# An antibody Fv against a Parcubacteria ribosomal subunit interface protein

A phenylalanine stands out near the C-terminus of this target, a large aromatic side chain flanked by acidic residues on a helix. The target is a ribosomal subunit interface protein from the Parcubacteria group, possibly just one domain of it.

Target sequence: MKINIKATNMKLTPAINTYVEEKVNRLHKFIVVTDPESVYADVEIGKTSKHYQDGEVFRAEINVHIAGKLLRAVSEKDDLYAAIDEIKDEAARQINSEKGKERTMTKKGESKLKGILKEFDENEE

Starting Fv: VH: EVQLQQSGPELVKPGASVKISCKASGYTFTNYYMNWVKQSHGKSLEWIGDIYAGDGDTSYNQKFKARATLTVDKSSSTAYMELRSLTSEDSAVYYCVKGAGKRYLTFIMAVWGTGTTVTVSS VL: DIVMTQSPASLAVSLGQRATISCRASKSDYFYGVSRVHWYQQKPGQPPKLLIYLEKFRVSGVPVRFSGSGSGTDFTLNIHPVEEEDVATYYCQHKNYLSGTFGSGTKLEIK

Modelled complex:
């Protein structure tokens, strides 16, 4: 999936960039779309102006674009990687809940489902 | 033929941990999710969680999240479930279960392992 | 999580007749026009076996006398005609990408 990463009040190091890409790309397994170009994520990470005791607060935000729909998650933690983990997990939860809510079979939904069902037949040995 | 061979019976004391193995064969291990299921006393079934064998990404039933750890060893095509802080309520048969699809139907639990009996007794 | 309430707990049916097993989900969960509800058969001493996935689709090799149906929150597994080999416990399940919940099971016996 295409991932755009922005850092605010901190450097976007190669290690951070790799971690974000690795975690966010795991969301692809939950996304069911016909056109892969209709799926991308905008990620923002950074330090906040908040102050805990002797520690810094990190903010992570993700916006996942799926066929014209937008899913957003935000996390603030005292550890940047923990914040990134949380936005990935929350985005996954939202993606799982947003899938096809058609109560009755429509012609469009029936066609998509028929294609999906072939996956089961092709993967059973 | 898809086969999921599980490790043998475990007898453990309360408070201990157990780690169960599931050796997969007959398919490309890294392309599928492996699920774990608990069956208490031959009746109740509970989904524990799953792991994608390709990258190790996990999802857990909240009930088990604090005590269960799912891992894989790609080189041996083996999935593992560790369960910590055991009580008598953890006495059960545990199954690994292969997911059906690579993309859309990954949540379907299609092929079940042989089962591993865990007995927790004082 | 979606709670699955399965009934009856046990069922005795004559050979050749219809067995009807019900599950009710605490809320609906659609996937391209069908519900993410699945049915398993477990014979004594064996692991469960997937019979039906996504409400109504039979796994290859499952006899047509097994049929699933449902709408919204109410789901049914029908076995017609019942044969001796169908003596087993049957479970419904709601399962999506992140969670799964089983019904309590229905033991089918031949009377």
């Amino acid at each position: 999936m295409k991932i755009n990463i922005k850092a605010t009040n901190m450097k976007l190091t190669p290690a951070i960039n790799t971690y974000v890409e690795e975690k966010v790309n795991r969301l692809h397994k939950f996304i069911v779309v016909t056109d892969p170009e209709s799926v991308y994520a905008d990620v923002e990470i950074g330090k906040t102006s908040k102050h805990y005791q002797d520690g810094e607060v990190f903010r992570a935000e993700i916006n996942v674009h799926i066929a014209g729909k937008l899913l957003r998650a935000v996390s603030e933690k005292d550890d940047l990687y923990a914040a990134i983990d949380e936005i990935k997990d929350e985005a996954a939860r939202q993606i799982n809940s947003e899938k096809g809510k058609e109560r009755t079979m429509t012609k469009k939904g029936e066609s998509k489902l028929k294609g999906i069902l072939k996956e089961f037949d092709e993967n059973e040995e | 033929e898809v086969q999921l061979q599980q490790s043998g019976p475990e007898l453990v004391k309360p408070g201990a941990s157990v780690k169960i193995s599931c050796k997969a064969s007959g398919y490309t291990f890294t392309n599928y999710y492996m699920n774990w299921v608990k069956q208490s006393h031959g009746k109740s079934l509970e989904w524990i969680g799953d792991i994608y064998a390709g990258d190790g990404d996990t999802s857990y039933n909240q009930k088990f999240k604090a005590r269960a750890t799912l891992t894989v060893d790609k080189s041996s095509s083996t999935a593992y479930m560790e369960l910590r802080s055991l009580t008598s309520e953890d006495s059960a048969v545990y199954y690994c279960v292969k997911g059906a699809g690579k993309r859309y139907l990954t949540f379907i639990m299609a092929v079940w392992g042989t089962g591993t009996t865990v007995t927790v007794s004082s | 999580d979606i709670v699955m309430t399965q009934s009856p707990a046990s069922l005795a049916v004559s050979l050749g007749q219809r067995a009807t097993i019900s599950c009710r989900a605490s809320k609906s969960d659609y996937f391209y026009g069908v519900s993410r509800v699945h049915w398993y058969q477990q014979k004594p001493g064996q692991p469960p076996k997937l019979l039906i996935y996504l409400e109504k689709f039979r796994v290859s090799g499952v006899p047509v006398r097994f049929s699933g149906s449902g709408s919204g929150t109410d789901f049914t597994l029908n076995i017609h005609p019942v044969e001796e080999e169908d003596v087993a416990t049957y479970y419904c399940q709601h399962k999506n990408y992140l969670s799964g919940t089983f019904g309590s099971g229905t033991k089918l016996e031949i009377k």

All structures and binding effects here are predicted, not measured. Numbering is sequential along each chain, and binder residues are marked VH or VL. Each variant is built on the incumbent, the best design so far. The starting Fv has no reliably modelled binding pose.

## CDR-L1 and the other loops

When VL Y30W is introduced, the predicted complex is about as tight as before. The larger ring in CDR-L1 leaves the pose unresolved, so there are no contacts to interpret and the incumbent stays.

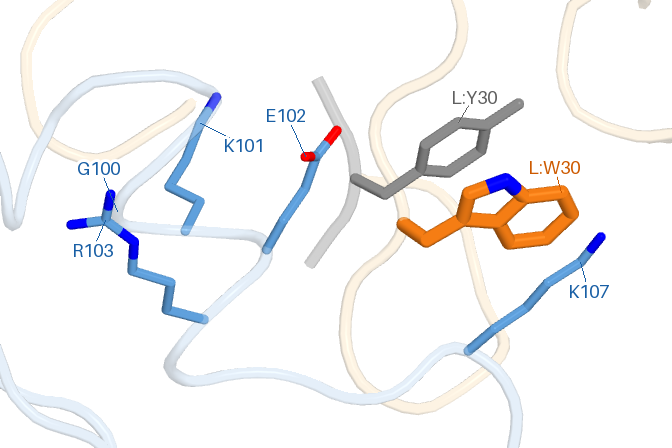
VL Y30W with target G100, E102 and R103, showing the old side chain in gray, the new one in orange and the target in blue. The close-ups each come from a single predicted structure, whose polar contacts are dashed; only those that persist from model to model count as bonds in the text.

The VH T106S + VL R36L variant is predicted to perform on par with the incumbent. The serine in CDR-H3 only grazes target E119, and the leucine in CDR-L1 finds no lasting partner. Neither is kept.

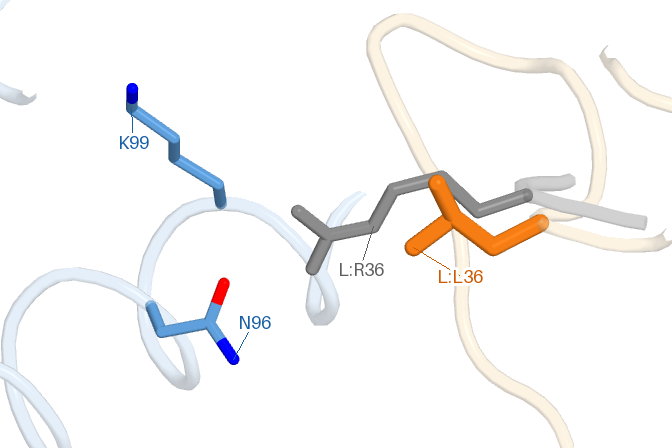
VL R36L with target N96 and K99.

What VH D55E + VL L54G does to predicted binding is reduce it. The pair lengthens an acid in CDR-H2 and removes a side chain from CDR-L2. With no dependable pose before or after, contacts cannot explain the loss.

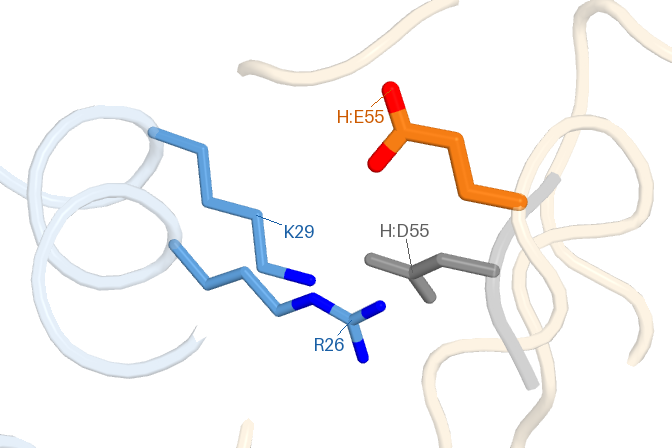
VH D55E with target R26 and K29.

## CDR-H2 and CDR-H3

Should VH Y52G + VH K102R be made, recognition is expected to continue essentially unaltered. The glycine in CDR-H2 makes no steady contact, and the arginine in CDR-H3 merely brushes target E119. The starting Fv remains the incumbent.

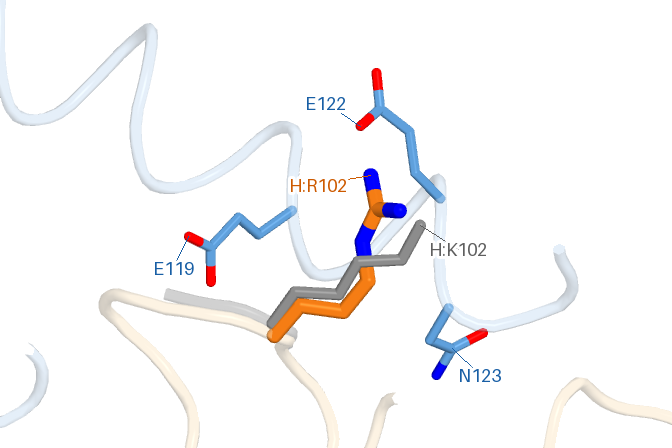
VH K102R with target E119, E122 and N123.

When VH Y52D is introduced, the modelled complex is far tighter. A pose emerges in which the aspartate forms a salt bridge with target K29. Since the glycine variant also removed the tyrosine without benefit, the negative charge probably matters more than the lost bulk. This becomes the incumbent.

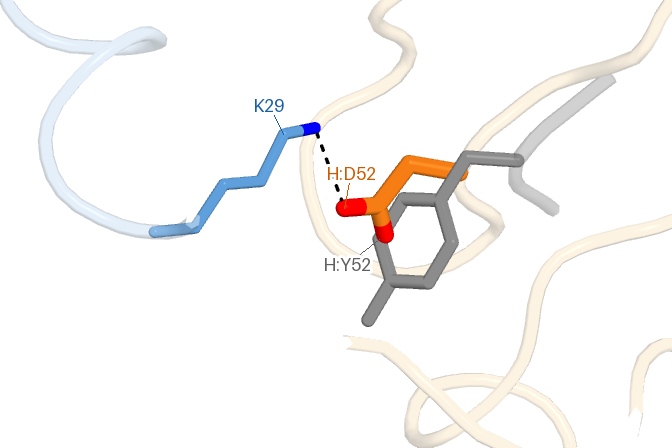
VH Y52D with target K29.

## CDR-H3 and the VL loops

The VH Y104E + VL Y30E variant is predicted to perform worse than the incumbent. VH Y104 lies against target V32 and I116. Its replacement keeps I116 and gains a salt bridge to target K99 and a backbone hydrogen bond to target E119, but loses V32. At VL 30, packing against target R103 becomes a salt bridge.

Exposed charge pairs may not repay the loss of aromatic packing, though the two substitutions cannot be separated here. Both tyrosines stay.

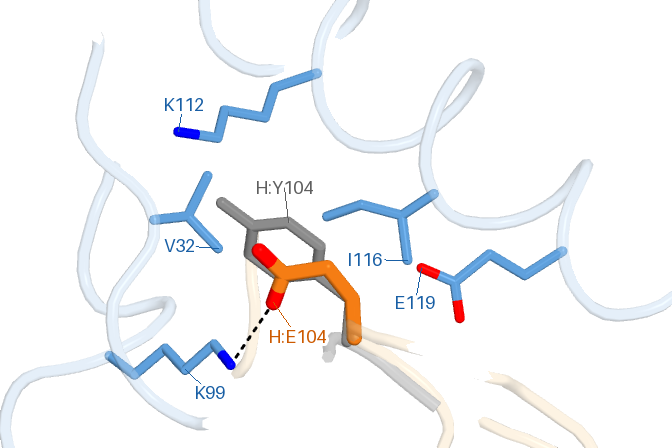
VH Y104E with target V32, K99, I116 and E119.

What VH T106R + VL Y97F does to predicted binding is improve it greatly. In CDR-L3, the tyrosine packs against target F30 and N96. The phenylalanine keeps both, adds target K29 and V32, and makes a backbone hydrogen bond to N96. VH 106 goes from no steady contact to lightly touching K29 and F30.

Elsewhere, VL F31 gains packing on V32, while VH D55 loses a backbone hydrogen bond to target R26. Dropping the hydroxyl may let the ring settle into this largely nonpolar patch, but neither substitution is tested alone. Both join VH Y52D in the incumbent.

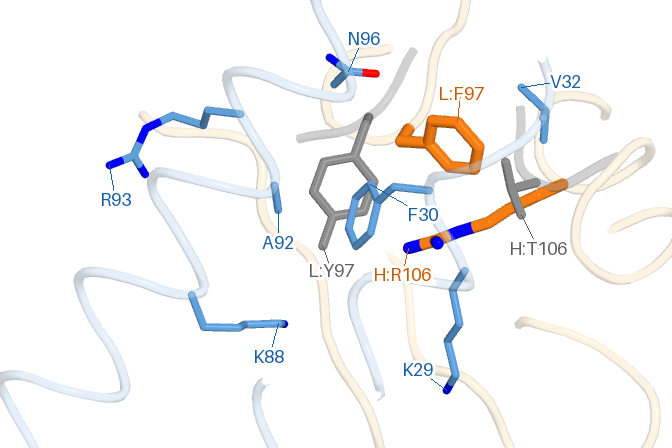
VL Y97F + VH T106R with target K29, F30, V32 and N96.

Should VH G99H + VL V34W be made, recognition is expected to deteriorate sharply. The histidine loses the glycine's faint contact with target E124, while the tryptophan rests on target L113 as the valine does. Nearby VL aromatics gain contact with L113, but the salt bridge from VH K65 to target D89 and the backbone hydrogen bond from VH A100 to target N123 disappear. Added bulk at either site may shift the Fv, and neither substitution is kept.

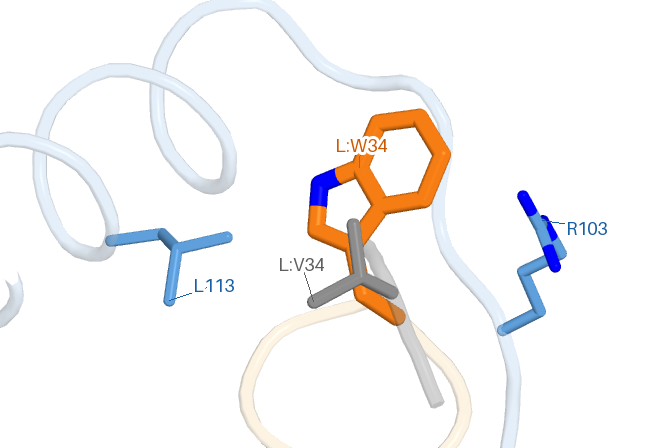
VL V34W with target R103 and L113.

## CDR-H3 and the C-terminal helix

When VH A110V is introduced, the computed complex is essentially no different in strength. The valine keeps the alanine's contact with target E124 and reaches target F120, but VL L50 and VL V59 lose their hold on that ring. This looks like an even trade, and the alanine stays.

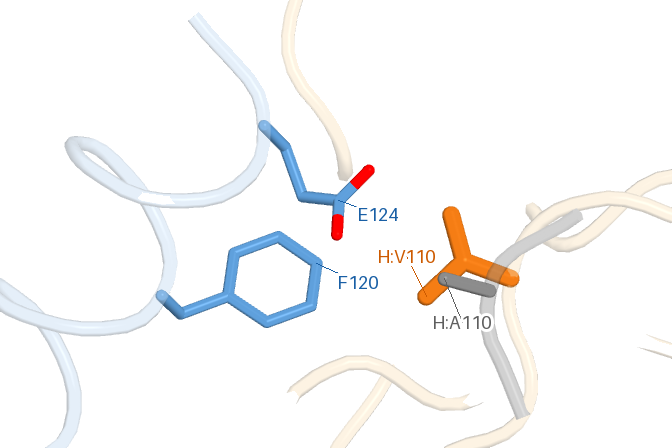
VH A110V with target F120 and E124.

The VH V111P variant is predicted to perform far worse than the incumbent. The valine hardly touches target E124, and the proline has no steady contact, so the damage is probably indirect. Proline restricts the backbone and may reshape CDR-H3. The loop gains backbone hydrogen bonds to target E119, but VH K98 loses its salt bridge to E124 and VH R103 loses its hydrogen bond to the target I31 backbone.

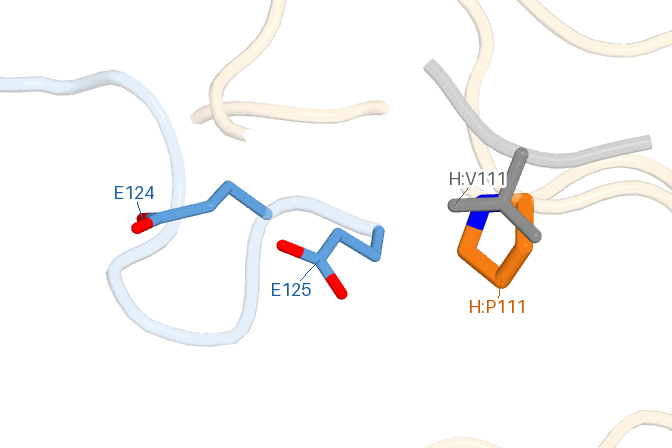
VH V111P with target E124 and E125.

## CDR-L1 and the middle of CDR-H3

What VH G101R + VL Y30T does to predicted binding is reduce it drastically. In the incumbent, the glycine skims target N123, while the tyrosine packs against target E102 and R103 and shares a backbone hydrogen bond with target G100. The variant has no reliable pose. Crowding in CDR-H3, loss of the ring, or both could be responsible.

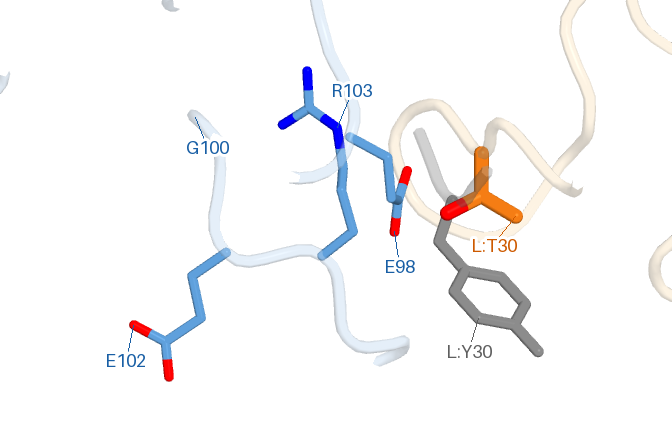
VL Y30T with target G100, E102 and R103.

Should VH L105T be made, recognition is expected to deteriorate badly. The leucine packs against target E119 and F120. The threonine keeps F120, touches target I116 and hydrogen-bonds to E119, yet the salt bridges from VH K65 to target D89 and from VH K98 to target E124 are lost. The shorter, polar side chain may reseat the loop at the expense of those more distant contacts, so the leucine stays.

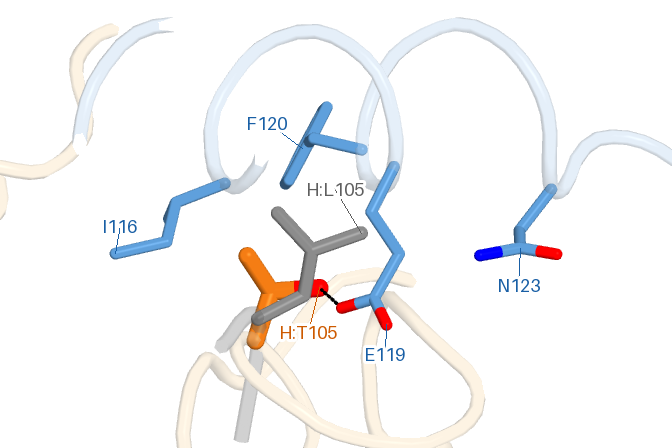
VH L105T with target I116, E119 and F120.

When VL Y30S is introduced, the modelled complex is weaker. The serine hydrogen-bonds to the backbone of target K101 but gives up the tyrosine's contacts with target G100, E102 and R103. Together with the glutamate and threonine variants, this suggests that the target loop prefers a broad ring. The tryptophan variant, which had no pose, says little either way.

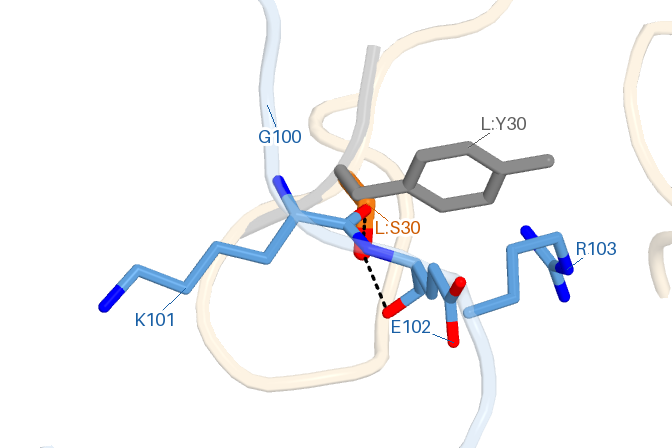
VL Y30S with target G100, K101, E102 and R103.

The VL V34E variant is predicted to perform far worse than the incumbent. The valine sits against target L113, and with glutamate no dependable pose remains. The likely cost is placing a charge against a hydrophobic side chain.

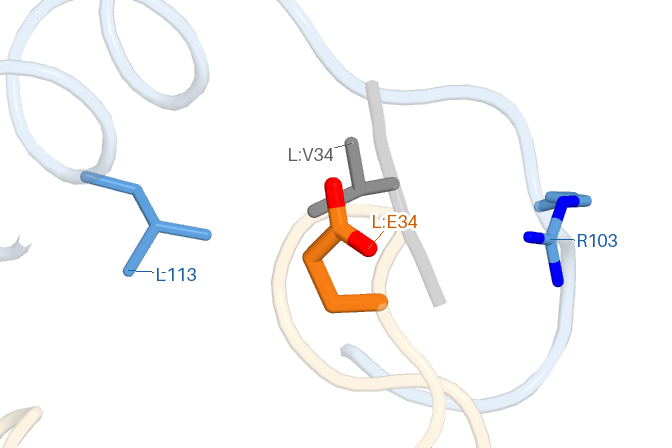
VL V34E with target R103 and L113.

## The whole interface

The best design carries VH Y52D + VH T106R + VL Y97F. It is predicted to bind far better than the start, with a moderately confident interface.

Final Fv: VH: EVQLQQSGPELVKPGASVKISCKASGYTFTNYYMNWVKQSHGKSLEWIGDIDAGDGDTSYNQKFKARATLTVDKSSSTAYMELRSLTSEDSAVYYCVKGAGKRYLRFIMAVWGTGTTVTVSS VL: DIVMTQSPASLAVSLGQRATISCRASKSDYFYGVSRVHWYQQKPGQPPKLLIYLEKFRVSGVPVRFSGSGSGTDFTLNIHPVEEEDVATYYCQHKNFLSGTFGSGTKLEIK

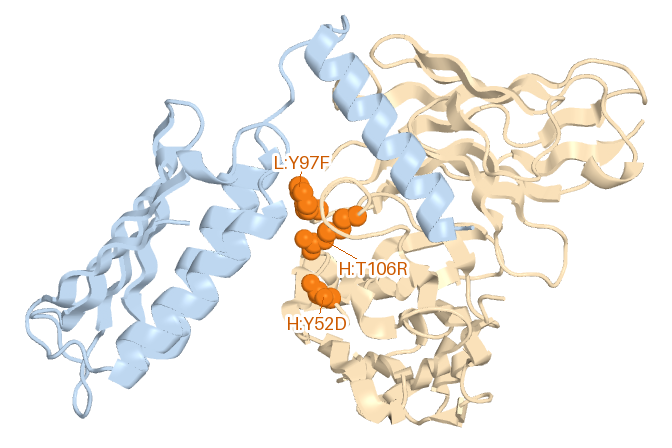
The final complex, with the target in pale blue, the Fv in pale orange and the side chains that differ from the start as orange spheres.

The predictions favor acidic CDR-H2 residues facing the target's basic patch. VH D52 pairs with target K29 and is the one gain traced to a single substitution. VH D55 joins it there, and VH D57 also reaches target R26 and K88. Elsewhere, VH K65 and VH K98 pair with target D89 and E124.

They also favor aromatic and aliphatic side chains over the nonpolar surfaces. VL F97, introduced together with VH R106, covers target F30 and V32, and VH Y104 spans target V32 and I116. VH L105 and VH I108 meet target F120, VL V34 meets target L113, and VL Y30 lies along the target loop at E102 and R103.

The models argue against trading that packing for polar contacts, or putting proline at VH 111. Large residues at VH G99, VH G101 and VL V34 are also suspect, although they appear only in paired substitutions.